Interviewer: The target is a DUF4189 domain-containing protein from an unclassified Devosia: MRQTVLAALLMLAGLLGTMREAVAYTAVAVSGSLAYGFCNNMQSQGEADSCALSYCQQGAADPDTCAIGLRSEPTGNYALAIGGGSWGVAMGQSQADADRDALGYCANSACAVVARWTEGIVRGN

The starting antibody Fv, numbered sequentially along each chain, is: VH: QVQLVQSGAEVKKPGSSVKVSCKASGGTVLLYGISWVRQAPGQGLEWMGSILLIFRTTNYAQKFQGRVTITADESTSTAYMELSSLRSEDTAVYYCARSQNNHLLHWGQGTLVTVSS VL: DIQMTQSPSSVSASVGDRVTITCRASQGIDKGLNWYQQKPGKAPKLLIYAADYLRSGVPSRFSGSGSGTDFTLTISSLQPEDFATYYCQQISSGVTFGQGTKVEIK

The two are predicted to dock like this:
């Protein structure tokens, strides 16, 4: 479950008559055998990293090789593609652009997008 | 913004070694490779090898196997390429490039290595 | 190792011309082919990846096609800034560059 602290921030913002959304953190972990873990909408980069590493380790034949391969910054739409022993990661102005570019970097007809996410919403005044 | 900065030009004698550094900065993707590509004067691009930084997994072109060593220091985001037993035909510009799955997305400025007596 | 053979080795062309460069792999490489542009004294730049994916910021007059063993880079209407050397690169098994194709002023 990827729960944000949005509820706590909404209570604080109510006193000022404005609401600010927290910056959401994402991490992707990958093993040497290309097992992966993906977590988004986390309260901190440390939580995102730990979450992504945990999922990578659960899925990997080589769990000790899991390492963070992506941390989210800048704001955008992200995609991870895997297939044919290959991988690709991309960010785009739209999810369709991110998906397309991730598949392109994966560069194999067996590639499929396995994860999609968006980074952070910053609401200005 | 990804930037790659290479160490400066070198003049070497035959039989010696050279070690070229490549410091990467910027970008959000940590699962990237640093590839080394050389280009002799008036000639084409020649891939030497790569390292996948976070795993320190290396892959070398067969031509350079045994003479090239690629290493990395993740704490400084710096890769190194060492070429041993230099000969005059090793005179070239040596590029590092940051890659995603061997797509060479960002290139360093190049390092001229001249091997002469 | 997979050998990459580019054709032609050079082409003499005028601004506005359509230029076609081919690259042939010695064995199937699926979509694992990239195209780079290099101008004298500069590092190469990735133009096209996965055979036909145009990199962001590359003009739409550049296009790529092919899969398997036979690949093509096309410049639909050559501009003055397109006079350069072009390289294909396979990434299916290790990495190999083609020998390059020089596009120069007629």
């Amino acid at each position: 479950m990827r729960q944000t602290v949005l509820a706590a921030l909404l209570m604080l913002a109510g006193l000022l008559g404005t609401m600010r959304e927290a910056v959401a953190y994402t991490a992707v972990a990958v093993s040497g055998s290309l097992a992966y873990g993906f977590c988004n909408n986390m309260q901190s980069q440390g939580e995102a990293d730990s979450c992504a590493l945990s999922y990578c380790q659960q899925g990997a034949a080589d769990p000790d090789t899991c390492a963070i391969g992506l941390r989210s910054e800048p704001t955008g739409n992200y995609a991870l593609a895997i297939g044919g022993g290959s991988w690709g990661v991309a960010m785009g102005q739209s999810q369709a652009d991110a998906d397309r570019d991730a598949l392109g970097y994966c560069a194999n007809s067996a590639c499929a997008v396995v994860a999609r996410w968006t980074e952070g919403i910053v609401r200005g005044n | 913004q990804v930037q790659l900065v290479q160490s400066g030009a070198e003049v070497k004698k035959p039989g010696s070694s050279v070690k070229v550094s490549c410091k990467a900065s910027g970008g959000t993707v940590l699962l990237y490779g640093i590839s080394w590509v050389r280009q002799a004067p008036g000639q084409g691009l020649e891939w030497m090898g790569s390292i996948l930084l976070i795993f320190r997994t290396t892959n070398y072109a067969q031509k350079f196997q045994g003479r090239v060593t690629i290493t990395a220091d993740e704490s400084t985001s710096t890769a190194y390429m060492e070429l041993s037993s230099l000969r005059s035909e090793d005179t070239a510009v040596y590029y590092c490039a940051r890659s995603q799955n061997n797509h060479l997305l960002h290139w360093g400025q190049g390092t001229l290595v001249t091997v002469s007596s | 190792d997979i050998q990459m053979t580019q054709s032609p080795s050079s082409v003499s062309a005028s601004v506005g011309d359509r230029v076609t460069i081919t690259c042939r792999a010695s064995q199937g490489i699926d979509k694992g082919l990239n195209w780079y542009q290099q101008k004298p004294g500069k590092a190469p730049k990735l133009l096209i990846y996965a055979a036909d994916y145009l990199r962001s910021g590359v003009p739409s007059r550049f296009s790529g096609s092919g899969s398997g063993t036979d690949f093509t880079l096309t410049i639909s209407s050559l501009q003055p800034e397109d006079f350069a050397t072009y390289y294909c690169q396979q990434i299916s098994s290790g990495v190999t560059f083609g020998q390059g194709t020089k596009v120069e002023i007629k």

Designer: All structures and effects on binding here are computed by a prediction model, not measured in a laboratory.

Interviewer: The first mutant has heavy V29Y and I54V. What do they do?

Designer: Heavy V29 rests on target L70, and heavy I54 on target A67. The modelled interface improves, so this becomes the parent. Both replacements keep those partners. Tyrosine may cover the leucine more fully, though either mutation could be responsible.

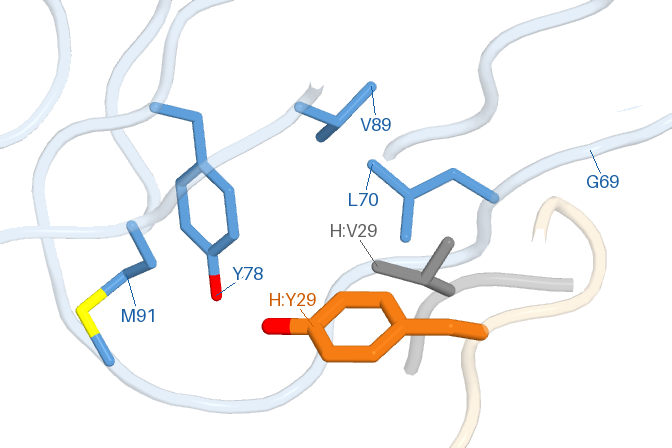
Heavy V29Y near target L70, V89 and M91, with the old side chain gray, the new one orange and target residues blue. Each close-up shows one of several predicted models, with close polar atoms joined by dashes; the discussion ignores those that don't recur across predictions.

Interviewer: What about light I91L with S92N?

Designer: Light I91 grazes target A107, while light S92 has no steady partner. The pair is predicted to be tolerated, with no real gain, and the parent stays. The leucine settles against A107, but heavy L30 loses its backbone hydrogen bond to target G69, perhaps offsetting that.

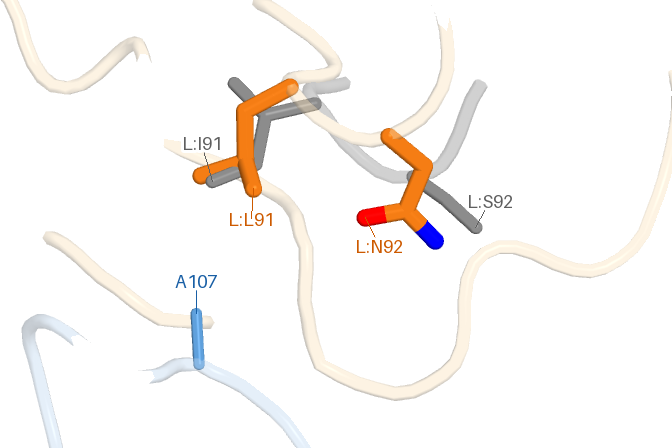
Light I91L and S92N with target A107.

Interviewer: And heavy F55L with light I91F?

Designer: Heavy F55 lies against target V30, S31 and G32; light I91 skims target A107. This mutant is far less likely to bind, by the model, and has no reliable placement. A ring at light 91 may be too bulky, but the mutations aren't separated.

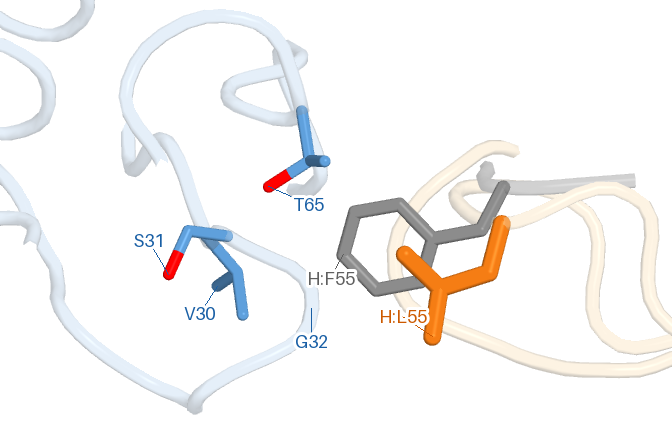
Heavy F55L near target V30, S31 and G32.

Interviewer: How about heavy F55A and T58A, with light L54E and I91L?

Designer: Heavy F55 and light I91 sit as just described, and the other two make no lasting contact. The calculation favors this set, and all four carry forward. Light E54 hydrogen-bonds through its backbone to target R100, and an acid may suit that arginine's neighborhood. Heavy Y32 gains target L70 and V89, and heavy V54 reaches target I68. Removing the phenylalanine may let the heavy loops resettle, so its ring appears dispensable.

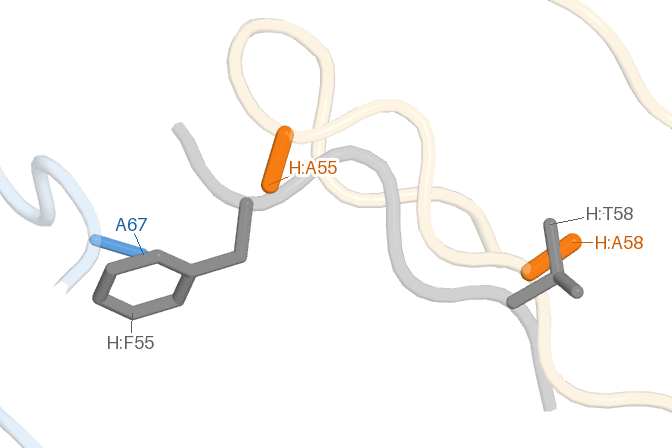
Heavy F55A and T58A near target A67, with the old binder laid onto the new pose.

Interviewer: Next are heavy V54G, A55M and H103S, with light A50T.

Designer: Heavy V54 contacts target I68 and R71, and heavy A55 brushes target A67. Heavy H103 leans on target Y105 and bonds to its backbone, while light A50 sits against target G104 and A107. The mutant scores far below the parent, with no dependable pose. Glycine and serine give up packing surface, and threonine might crowd the target's helix.

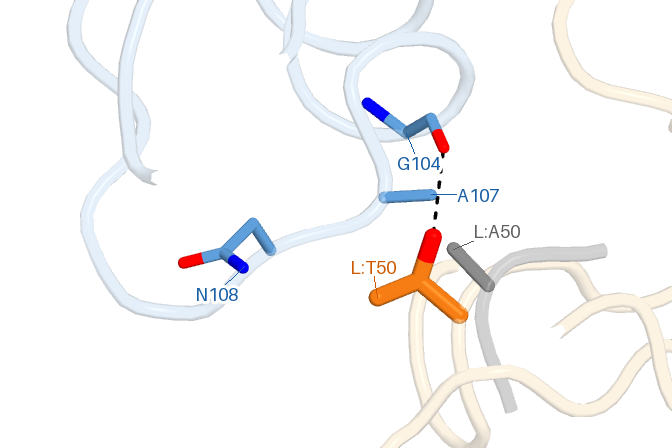
Light A50T near target G104, A107 and N108.

Interviewer: What happens with heavy Y29I and light D30M, Y49Q and Y53F?

Designer: Heavy Y29 lightly touches target L70, R71, S72 and M91. Light D30 hydrogen-bonds to target S109, and light Y49 to target D101. Light Y49 also covers target G104 and Y105, beside light Y53 on target R100, L103 and G104. The modelled interface deteriorates sharply, leaving no trustworthy arrangement. Losing the aspartate and tyrosine hydrogen bonds together is a plausible cause.

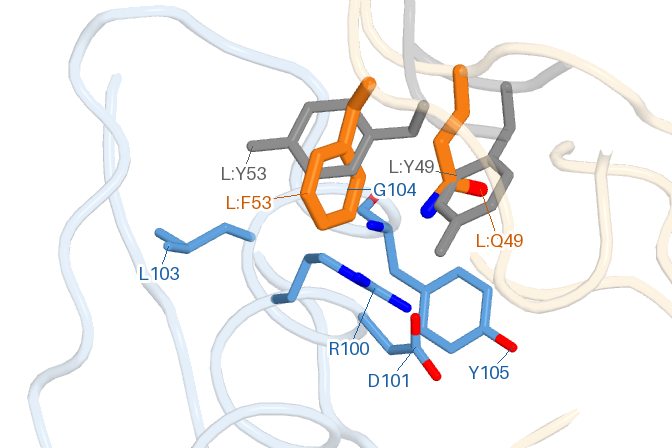
Light Y49Q and Y53F near target R100, D101, G104 and Y105.

Interviewer: And heavy Q100Y with light G32T?

Designer: Heavy Q100 bonds to the backbone of target V89 and rests on target Y105; light G32 just reaches target A107. The pair is predicted to be very damaging, and the model cannot place it confidently. Tyrosine probably cannot reproduce the amide's bond, and threonine may lack room.

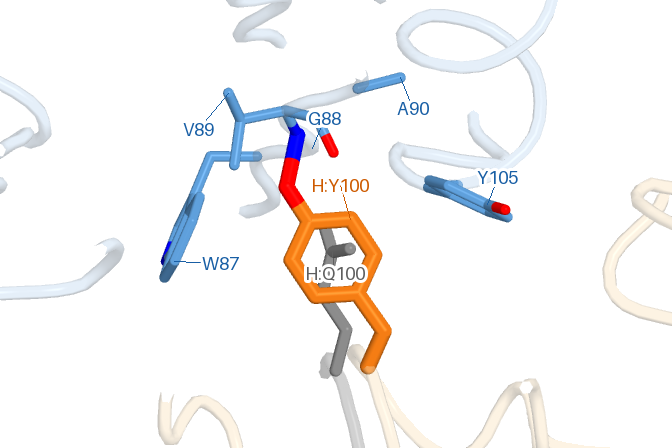
Heavy Q100Y near target W87, V89 and Y105.

Interviewer: What of heavy Y29V with L30Q?

Designer: Heavy Y29 skims the target's L70 to S72 stretch and M91. Heavy L30 touches target L70 and pairs backbones with target R71. The mutant scores level with the parent, which is kept. Valine no longer reaches M91, while glutamine lies against R71 and preserves the pairing, presumably because that bond needs no particular side chain.

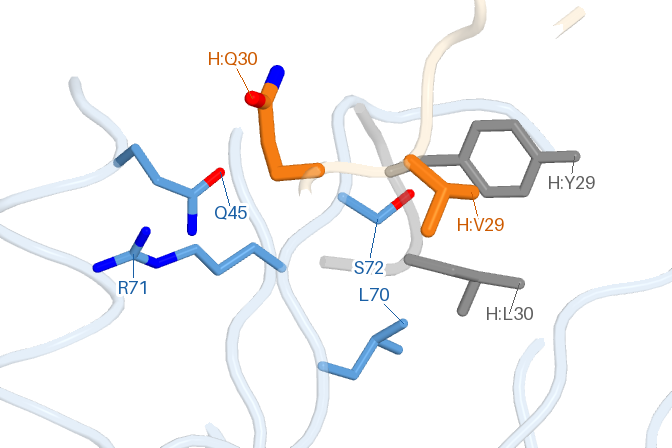
Heavy L30Q and Y29V near target L70, R71 and S72, with the old binder laid onto the new pose.

Interviewer: How do light Y53H and L91P fare?

Designer: Light Y53 spans target R100, L103 and G104, and light L91 grazes target A107. The calculation strongly disfavors them. The pose shifts: histidine keeps only R100, proline has no steady contact, and heavy Y32 and V54 lose packing. The smaller ring may cover the helix poorly, or proline may distort its loop.

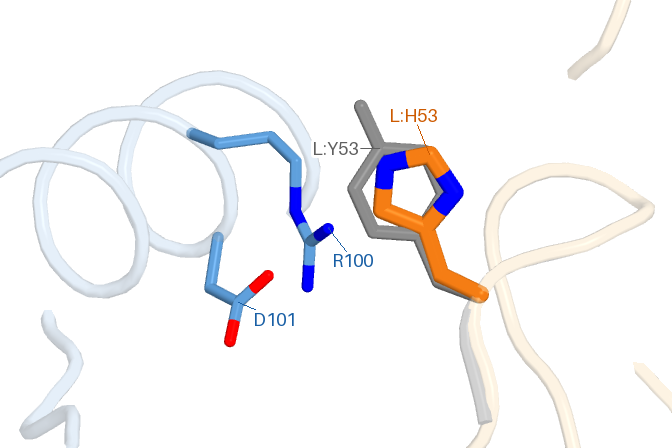
Light Y53H near target R100 and D101, with the old binder laid onto the new pose.

Interviewer: And heavy V54I with light Y53R?

Designer: Heavy V54 meets target I68 and R71, and light Y53 lies along the same helix. This mutant is less likely to bind, by the model. Isoleucine keeps the valine's partners. Arginine bonds to the backbone of target R100 and touches G104 but loses L103, suggesting that a flat ring suits this surface better.

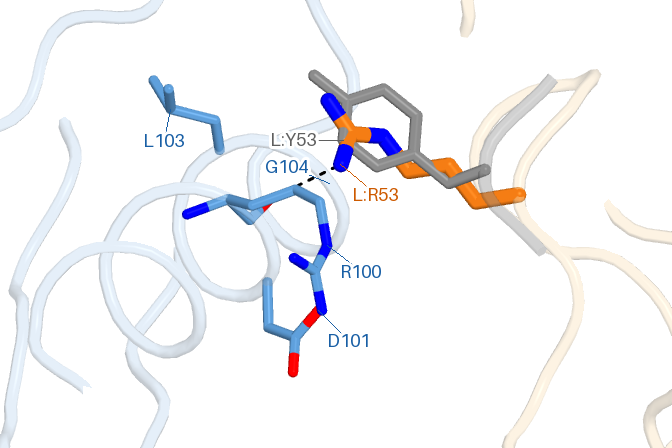
Light Y53R near target R100, L103 and G104.

Interviewer: What about heavy L31Q with light D30E?

Designer: Heavy L31 brushes target G69 and R71. Light D30 contacts target N108 and bonds to both the side chain and backbone of target S109. The mutant scores far below the parent, without a credible pose. Glutamate keeps the charge but may overshoot the serine; a polar heavy 31 could also contribute.

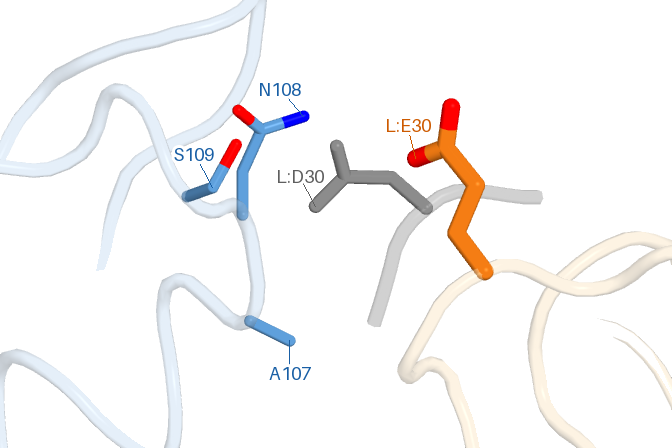
Light D30E near target A107, N108 and S109.

Interviewer: And heavy L31V with H103Q?

Designer: Heavy L31 has those same glancing contacts, and heavy H103 rests on target Y105, bonding to its backbone. The pair is predicted to be advantageous and becomes the parent. Valine skims target G69 and L70. Glutamine stays on Y105 but bonds to the backbone of target G104, and light L91 closes on target A107. The flexible amide may fit the helix end better, though its effect isn't isolated.

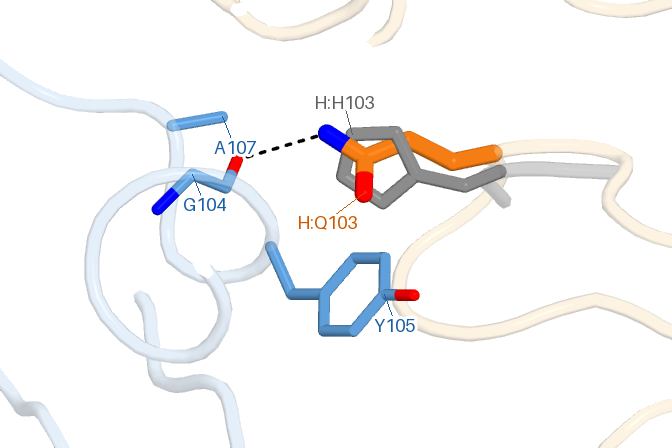
Heavy H103Q near target G104, Y105 and A107.

Interviewer: What do heavy Q100P and light D30G do?

Designer: Heavy Q100 holds target V89 and Y105, and light D30 holds target N108 and S109. The modelled interface deteriorates severely, and no convincing pose emerges. Neither replacement has a side chain that can hydrogen-bond, which likely removes both anchors.

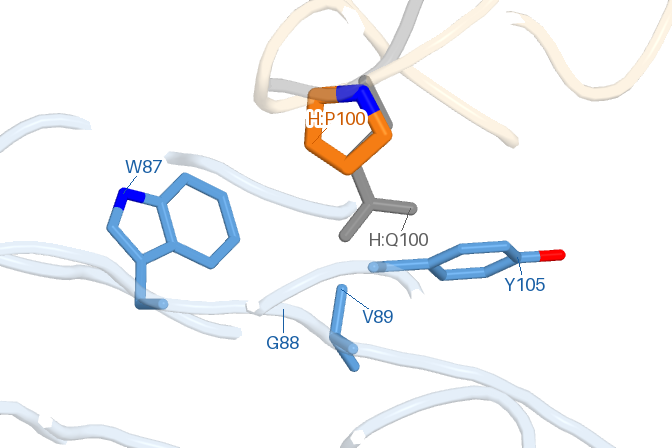
Heavy Q100P near target W87, V89 and Y105.

Interviewer: And heavy Y29H and L105I, with light D30R and K31L?

Designer: Heavy Y29 now nestles against target L70, S72 and M91, bonding to the M91 backbone. Heavy L105 touches target Y105, and light D30 and K31 meet target S109. The calculation heavily disfavors this mutant and finds no settled placement. Arginine cannot accept hydrogen bonds as aspartate does, and histidine may fall short of M91.

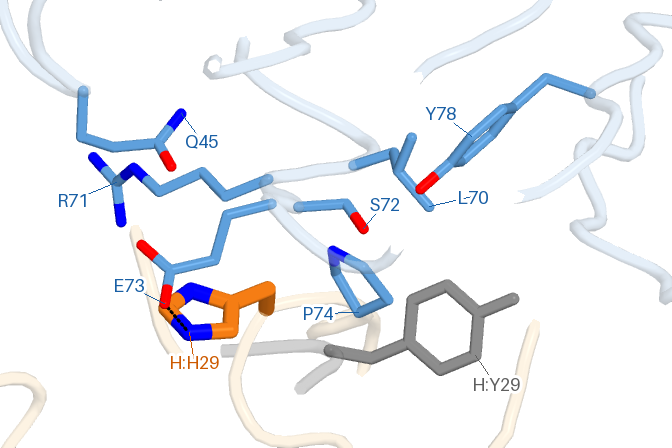
Heavy Y29H near target L70, R71 and S72.

Interviewer: Which design is best overall?

Designer: The one with heavy V29Y, L31V, I54V, F55A, T58A and H103Q, plus light L54E and I91L. It scores far above the start, although its predicted interface is only moderately confident: VH: QVQLVQSGAEVKKPGSSVKVSCKASGGTYLVYGISWVRQAPGQGLEWMGSILLVARTANYAQKFQGRVTITADESTSTAYMELSSLRSEDTAVYYCARSQNNQLLHWGQGTLVTVSS VL: DIQMTQSPSSVSASVGDRVTITCRASQGIDKGLNWYQQKPGKAPKLLIYAADYERSGVPSRFSGSGSGTDFTLTISSLQPEDFATYYCQQLSSGVTFGQGTKVEIK

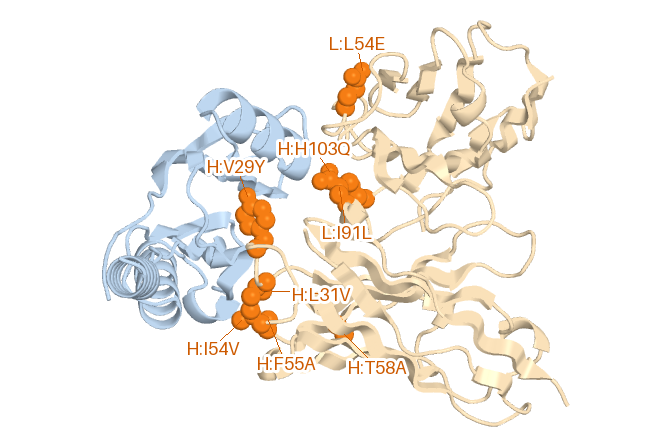
The final complex, target pale blue and binder pale orange, with side chains that differ from the start as orange spheres.

Interviewer: So what does this target want from a binder?

Designer: The predictions favor surrounding the target's R100 to C106 helix. That means tyrosines at light 49 and 53, a small alanine at light 50, and glutamines at heavy 100 and 103 with heavy L105 against target Y105. Heavy N101 bonds to target S86, a short aspartate at light 30 holds target S109, and leucine suits light 91.

Along the target's I68 to S72 strand, they favor backbone pairing from heavy 30, valine at heavy 54, and heavy E74 in a salt bridge with target R71. Tyrosine fits heavy 29, though valine is tolerated, and heavy 55 can be small.

They argue against replacing light D30, light Y53 or heavy Q100, and against phenylalanine or proline at light 91. Those mutations always come with others, so individual blame remains an inference.